# Side-chain requirements for a minibinder against an Amycolatopsis thioesterase family protein

Target, a thioesterase family protein from an unclassified Amycolatopsis: MDLTRLTASGLGPVNLETTVRFRRELTEPADLVVSCTFLWEPGRKTWRVTQELNTGEGTLIAEVESVSGLLDLTRRRLVDDPAEQWRVNATHPELLGLPPLGADWPRA

Starting minibinder, 93 residues: SEKKRRRARFKHNGIEIEVEIEGNVITVRIRLSKKSDKDRIELSAEDIEDFREKLVDALKKAIEDLDDDEADALLAAITQAVRAALLIYLNRR

Here is the predicted structure of the unmutated complex.
Amino acid sequence: MDLTRLTASGLGPVNLETTVRFRRELTEPADLVVSCTFLWEPGRKTWRVTQELNTGEGTLIAEVESVSGLLDLTRRRLVDDPAEQWRVNATHPELLGLPPLGADWPRA
Amino acid sequence: SEKKRRRARFKHNGIEIEVEIEGNVITVRIRLSKKSDKDRIELSAEDIEDFREKLVDALKKAIEDLDDDEADALLAAITQAVRAALLIYLNRR
């Protein structure tokens, strides 16, 4: 198994919380469309991933929110600035919703 | 040129999955069948590993120079979305 740069640095992502909200039952098999968005706030030890599950026709059937942190595997505690660790290690930080290393965070 | 749309497509246990990435939005399209003895999709450890391998291969074809940490982050999100979708489908009444 290949080691990632985060793992080689002794860091591992962990899921801390997942919430599922069911909005409608799926009564027939259907094509499903799931959108995923990474949400970051500077200075937080965690980040969120939100997902909306829709039918191909656009009916919202469920919402999922996950809270994750970056664990220091040696110290067994969360890293203080996981966004910065990802920005340092990521080749394509925009895929994770992050500004490039060295860029300012967008104003909220 | 600044905003790229990337796509990856694969099949797992007879389910066709298409992943599209545009900016910070990941869209997963899942084609589910009405009838099949395989309608029950089980994400055992072996199925999850096979799913992960196929997804990473598809993502690397769609995204130039995708590193392993980025792949792991995308994999976690997409797998969770697929699992949620399959759970809803399998529990429908």

The binder's third strand pairs with the target's strand from Leu32 to Cys36. Its third helix lies across the target's sheet toward Phe22 and Leu26, while that helix's start and the preceding loop meet target residues 4–6 and 90–96.

All structures and effects on binding described here are computed, not measured. Each variant is built on and compared with the reference, the best design so far.

## Asp67→Gln

Asp67→Gln decreases predicted affinity. In the binder's loop, the aspartate forms a salt bridge with target Arg5 and hydrogen-bonds to Thr91. Neutral glutamine cannot keep that bridge, a possible cause, though the variant has no reliable pose.

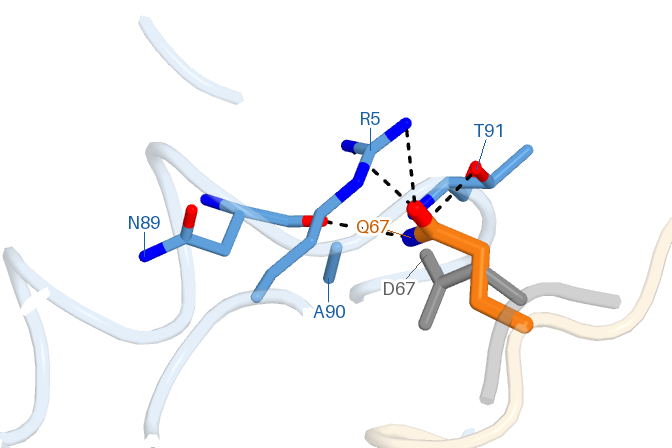
Asp67→Gln near target Arg5 and Thr91, with the old side chain gray, the new one orange and target residues blue. Dashes in these pictures mark polar contacts in a single prediction; the text counts only contacts that most of the models share.

## Arg6→Asp, Asp72→Ser and Tyr89→Phe

With Arg6→Asp, Asp72→Ser and Tyr89→Phe, predicted affinity decreases. The first two positions only graze the target, whereas the binder's Tyr89 rests on target Leu26 and Pro29. The new pose is uncertain, and no single mutation can be blamed.

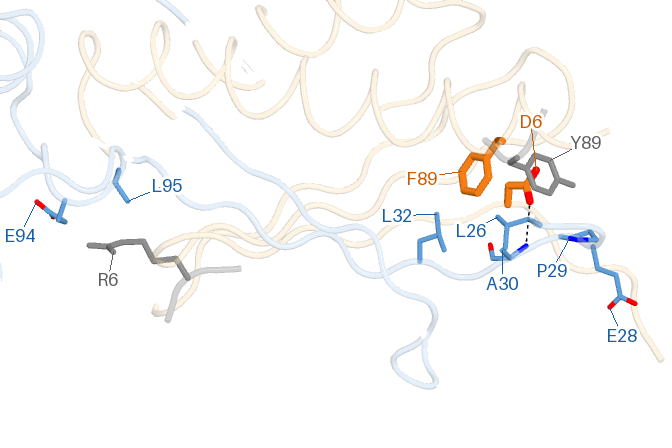
Tyr89→Phe and Arg6→Asp with target Leu26, Pro29, Glu94 and Leu95.

## Arg6→Gln and Arg92→Tyr

Pairing Arg6→Gln with Arg92→Tyr decreases predicted affinity. The binder loses two positive charges, one marginal to the interface and one lying against target Leu26. Without a dependable pose, the cause stays open.

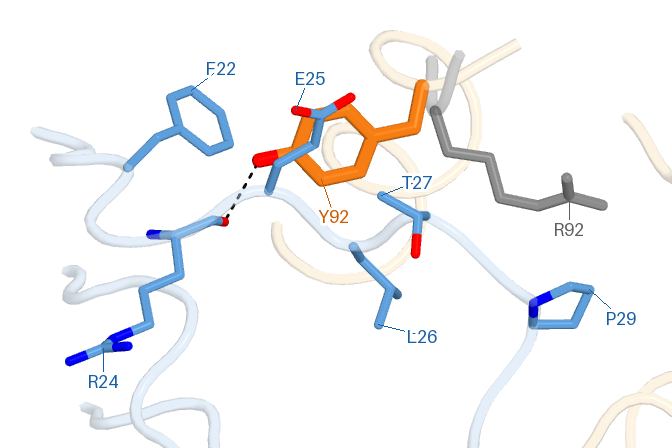
Arg92→Tyr near target Glu25 and Leu26.

## Leu32→Phe, Asp65→Met and Gln80→Arg

Predicted affinity decreases sharply with Leu32→Phe, Asp65→Met and Gln80→Arg. The original residues respectively pack against the target's own Leu32, hydrogen-bond through the backbone to His92, and hydrogen-bond to Ser66. Larger side chains may crowd these sites, but the variant cannot be placed confidently.

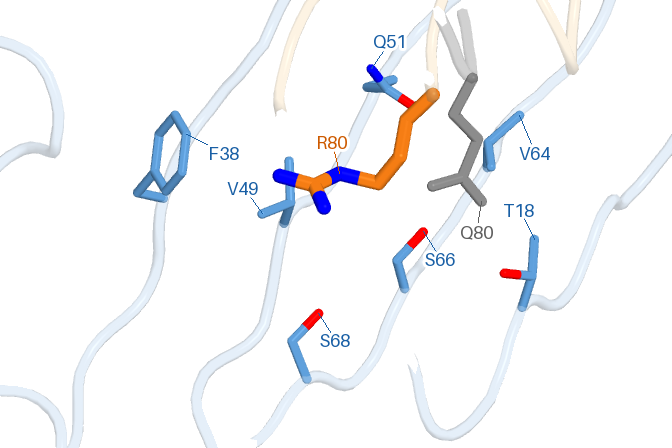
Gln80→Arg near target Gln51 and Ser66.

## Ile26→Val

Ile26→Val causes a large decrease in predicted affinity. This strand residue pairs with the backbone of target Cys36 and packs against Cys36 and Phe38. Valine, one carbon smaller, may underfill the space, although its pose is unresolved.

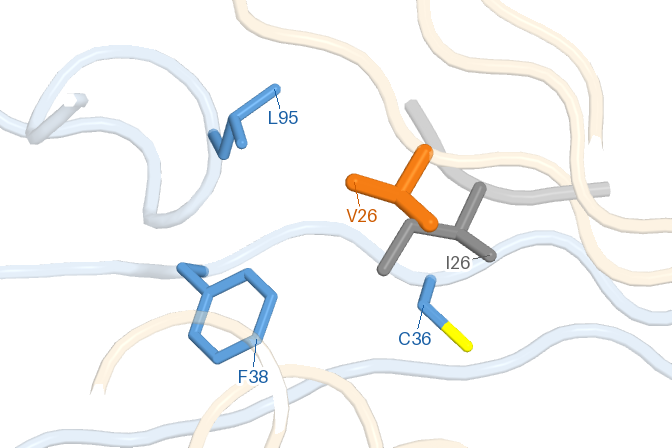
Ile26→Val beside target Cys36 and Phe38.

## Glu49→Phe

Glu49→Phe leaves predicted affinity essentially unchanged. Neither side chain, on the binder's second helix, makes lasting contact with the target, which probably explains the tolerance.

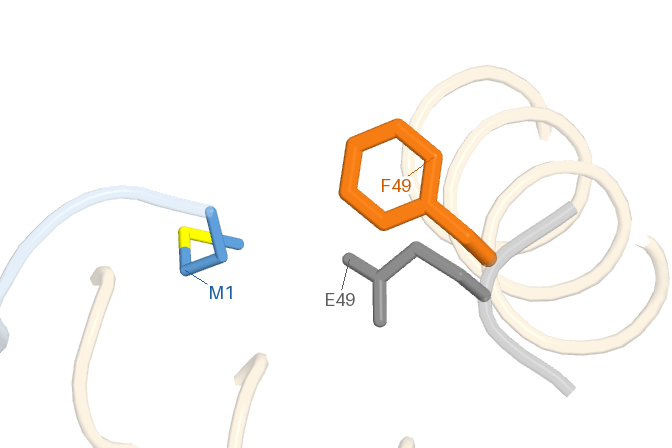
Glu49→Phe with target Met1.

## Asp69→Arg, Ala85→Tyr and Tyr89→Phe

Together, Asp69→Arg, Ala85→Tyr and Tyr89→Phe decrease predicted affinity. The binder's Asp69 hydrogen-bonds to target Thr4 and the backbone of Arg5 and Leu6, a setting that should suit a carboxylate better than arginine. Added bulk at 85 or the lost hydroxyl at 89 could also matter, and no trustworthy pose emerges.

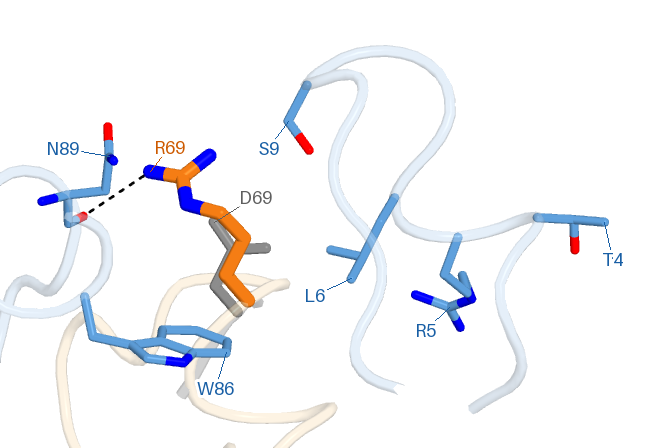
Asp69→Arg near target Thr4, Arg5 and Leu6.

## Asp68→Asn, Ile88→Ala and Arg92→Lys

Predicted affinity holds steady with Asp68→Asn, Ile88→Ala and Arg92→Lys. Asparagine replaces a like-charge approach to target Asp2 with a hydrogen bond to its backbone. Alanine keeps target Phe22 but loses Leu26, Leu53 and Ile61, and lysine only brushes Leu26. Gains and losses may cancel.

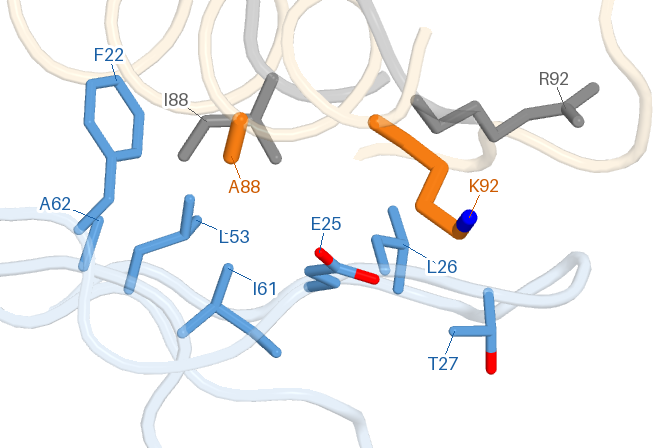
Ile88→Ala and Arg92→Lys near target Phe22, Leu26, Leu53 and Ile61.

## Ile30→Val and Ala81→Met

Combining Ile30→Val with Ala81→Met decreases predicted affinity. The binder's Ile30 pairs with the backbone of target Leu32, while its Ala81 sits against target Val34 and Gln51. Methionine may be too long there, but the pose is uncertain and the effects are inseparable.

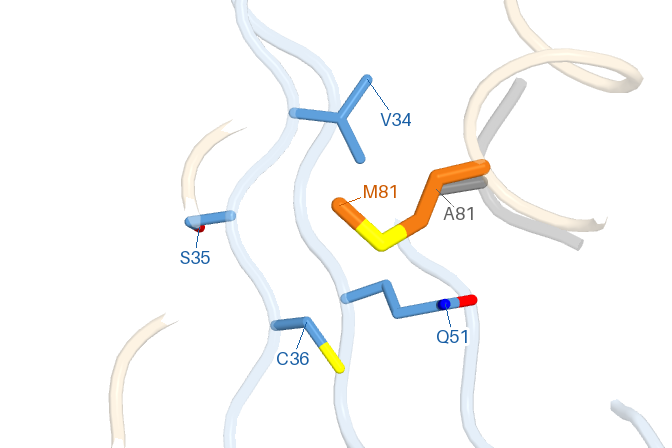
Ala81→Met near target Val34 and Gln51.

## Glu70→Thr

Glu70→Thr increases predicted affinity greatly and becomes the reference. Glutamate, early in the third helix, contacts target Ala90, Thr91 and His92; threonine packs against Leu96 instead. The binder's Asp65 and Asp67 gain backbone hydrogen bonds to target Thr91, although the salt bridges to target Arg5 and Asp31 disappear. The shorter, neutral side chain plausibly lets the loop settle closer.

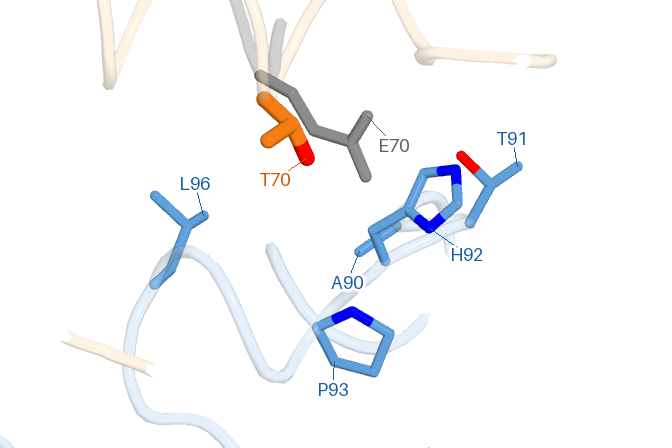
Glu70→Thr with target Thr91, His92 and Leu96.

## Ile88→Ala and Arg92→Ser

Predicted affinity decreases with Ile88→Ala and Arg92→Ser. Alanine retains target Phe22 but gives up Ile61, while serine keeps arginine's contacts with target Leu26 but loses Glu25. Shortening both may leave this end of the interface too thinly packed.

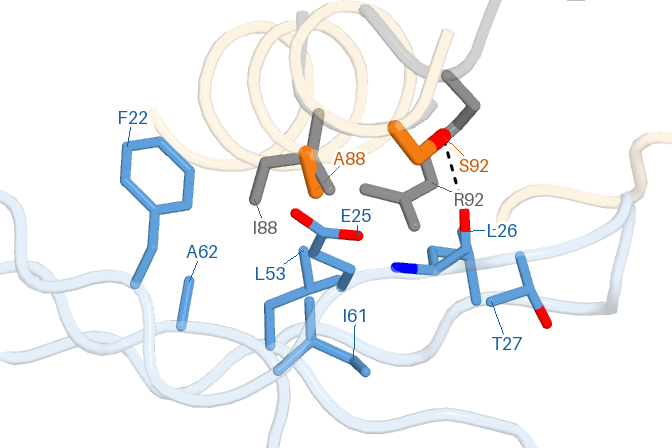
Arg92→Ser and Ile88→Ala near target Phe22, Glu25, Leu26 and Ile61.

## Arg29→Leu, Glu64→Asn and Ala77→Tyr

Arg29→Leu, Glu64→Asn and Ala77→Tyr jointly decrease predicted affinity. Position 29 shifts from target Val33 to Asp31, and 64 keeps its backbone bond to His92. Tyrosine adds contacts with target Val49 and Trp47, yet the binder's Ala73 and Leu74 both lose target Leu96. The ring may prop the helix away.

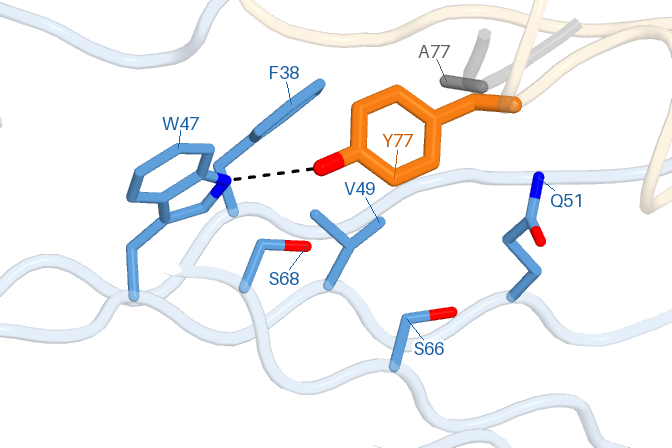
Ala77→Tyr among target Phe38, Trp47, Val49 and Gln51.

## Ile30→Val, Ile48→Val and Leu74→Phe

With Ile30→Val, Ile48→Val and Leu74→Phe, predicted affinity increases, and all three are carried forward. Val30 preserves the strand pairing, and position 48 remains outside the interface. Where leucine meets only target Leu96, phenylalanine also reaches Phe38 and Leu95. Filling this hydrophobic patch is the likeliest explanation, though Phe74 is not tested alone.

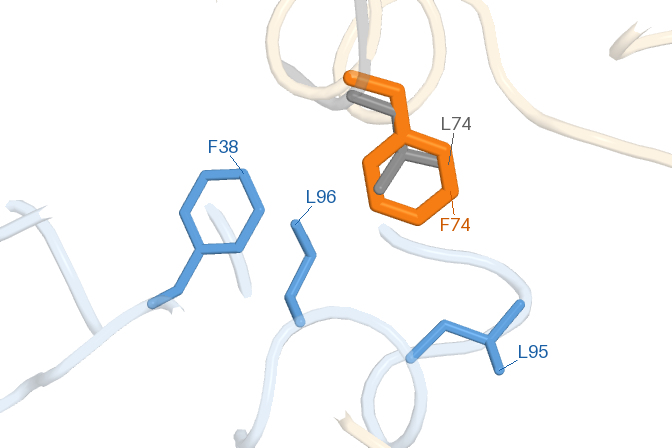
Leu74→Phe against target Phe38, Leu95 and Leu96.

## Val28→Glu, Arg29→Lys and Ala85→Gly

A steep decrease in predicted affinity follows Val28→Glu, Arg29→Lys and Ala85→Gly. Glutamate keeps the backbone pairing but sets a charge against nonpolar target Val34. Lysine largely loses target Val33, and glycine largely loses Leu32. Charge burial and a less stable helix may both contribute.

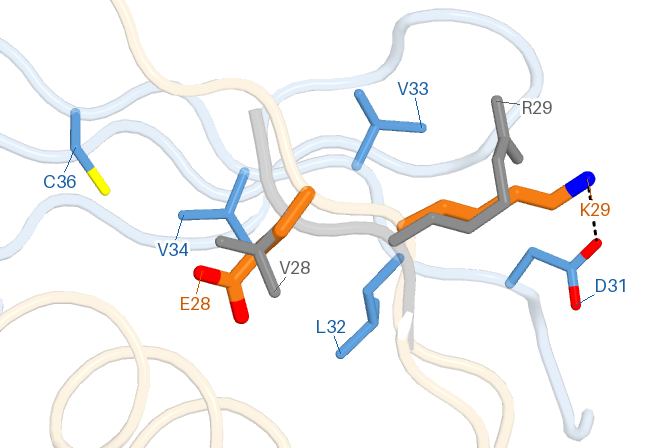
Val28→Glu and Arg29→Lys beside target Val33 and Val34.

## Ile26→Asn

Ile26→Asn decreases predicted affinity markedly. The backbone bond to target Cys36 survives, but the binder's third helix loses packing against target Phe38, Gln51 and Leu32. Taken with the valine result, this suggests that isoleucine's full nonpolar bulk helps seat the helix.

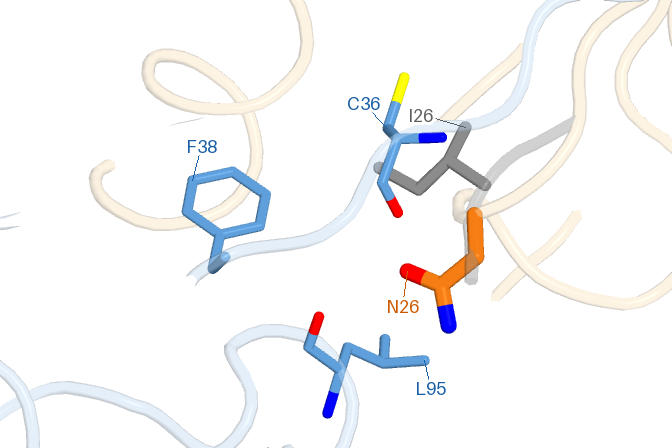
Ile26→Asn near target Cys36, Phe38 and Leu95.

## Val25→Leu and Arg92→Ser

Val25→Leu with Arg92→Ser increases predicted affinity, giving a new reference. Leucine packs against target Ser35, which valine only skims, and serine maintains contact with target Leu26. The binder's Asn24 gains a hydrogen bond to the backbone of target Phe38 and packs against Gly97. Since Arg92→Ser also accompanies an earlier decrease, leucine's reach seems the more probable contributor.

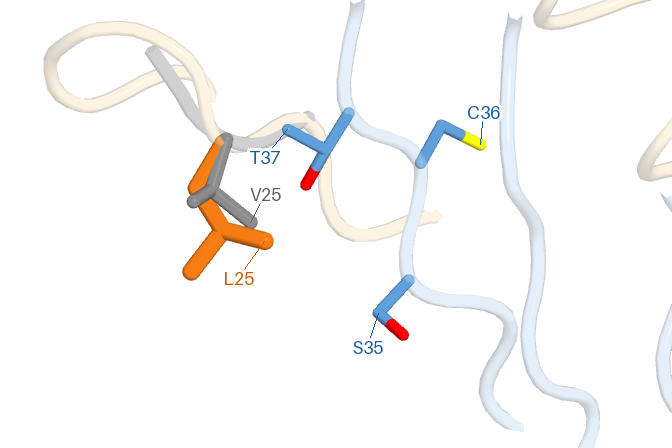
Val25→Leu beside target Ser35, Cys36 and Thr37.

## Lys60→Arg

Predicted affinity is about the same after Lys60→Arg. On the second helix, lysine has no stable target contact and arginine merely grazes target Met1, consistent with a peripheral position.

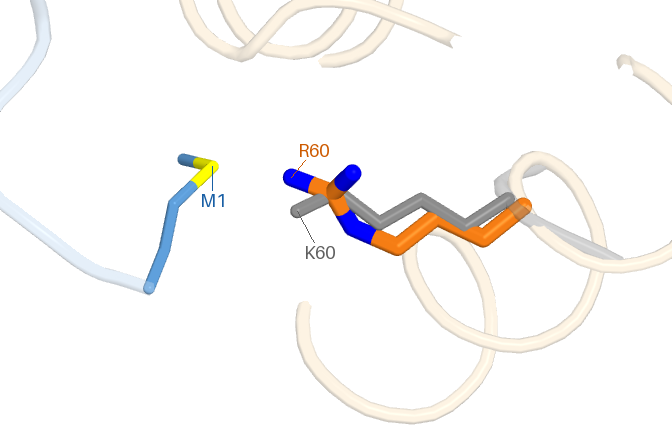
Lys60→Arg with target Met1.

## Ala73→Leu

Ala73→Leu makes no appreciable difference to predicted affinity. Leucine extends this helix position's packing from target Phe38 and Trp86 to Trp40, Trp47 and Leu96. However, the binder's Asp67 and Asp69 each lose a hydrogen bond, to target Thr91 and Asn89 respectively, perhaps offsetting the gain.

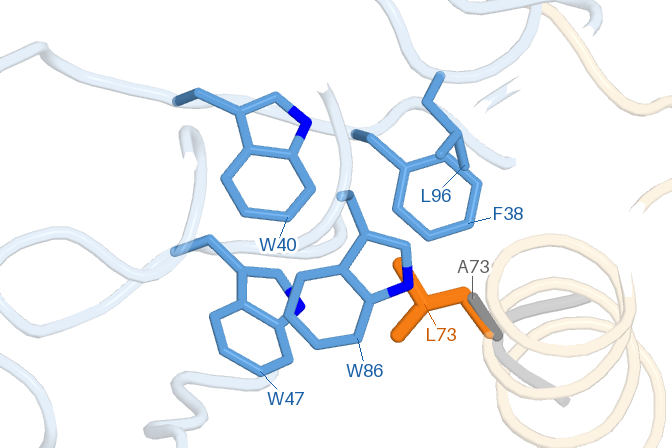
Ala73→Leu among target Phe38, Trp40, Trp47, Trp86 and Leu96.

## Asn24→Ser and Lys60→Arg

Asn24→Ser with Lys60→Arg leaves predicted affinity level. In the loop before the pairing strand, serine trades asparagine's contacts with target Phe38 and Gly97 for packing on Leu96, while Arg60 makes no lasting contact. The asparagine's hydrogen bond thus appears dispensable.

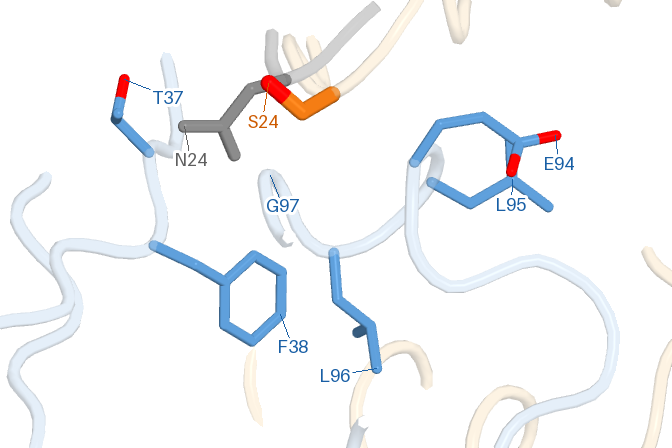
Asn24→Ser near target Phe38, Leu96 and Gly97.

## The final design

The best design carries Val25→Leu, Ile30→Val, Ile48→Val, Glu70→Thr, Leu74→Phe and Arg92→Ser. Its predicted affinity is far above that of the start, and its interface is modelled with confidence.

Final sequence: SEKKRRRARFKHNGIEIEVEIEGNLITVRVRLSKKSDKDRIELSAEDVEDFREKLVDALKKAIEDLDDDTADAFLAAITQAVRAALLIYLNSR

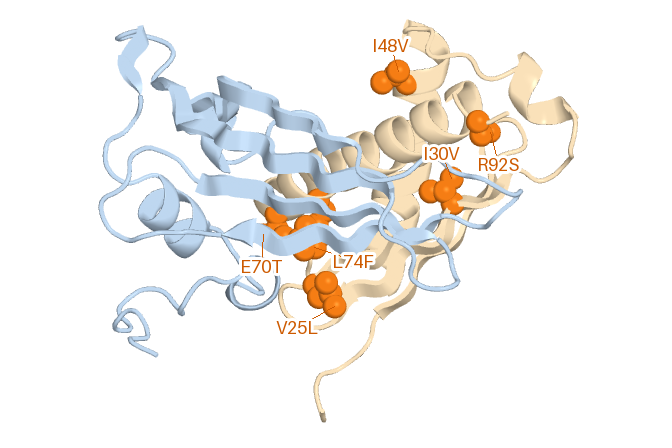
The whole final complex, with the target pale blue, the binder pale orange and side chains that differ from the start as orange spheres.

## What the target wants from a binder

The predictions favor a strand that pairs with target Leu32, Val34 and Cys36, with isoleucine at binder position 26 and nonpolar residues at 25, 28 and 30. On the third helix, they favor threonine over glutamate at 70, near target Leu96, and phenylalanine at 74, against target Phe38, Leu95 and Leu96. The best design also keeps Asp67 and Asp69 as hydrogen-bonding partners for target Thr91 and Thr4, Gln80 for target Gln51 and Ser66, and Ile88 and Tyr89 to cover target Leu26 and Leu32.

The clearest mutations to avoid are valine or asparagine at binder position 26 and, at least in the starting design, glutamine at 67. Evidence from combined mutations also argues against bulk at 77, 81 and 85, charge at 28, arginine at 69 or 80, and trimming 88 to alanine with serine at 92. Mutations at 49 and 60, or extra bulk at 73, bring no predicted gain.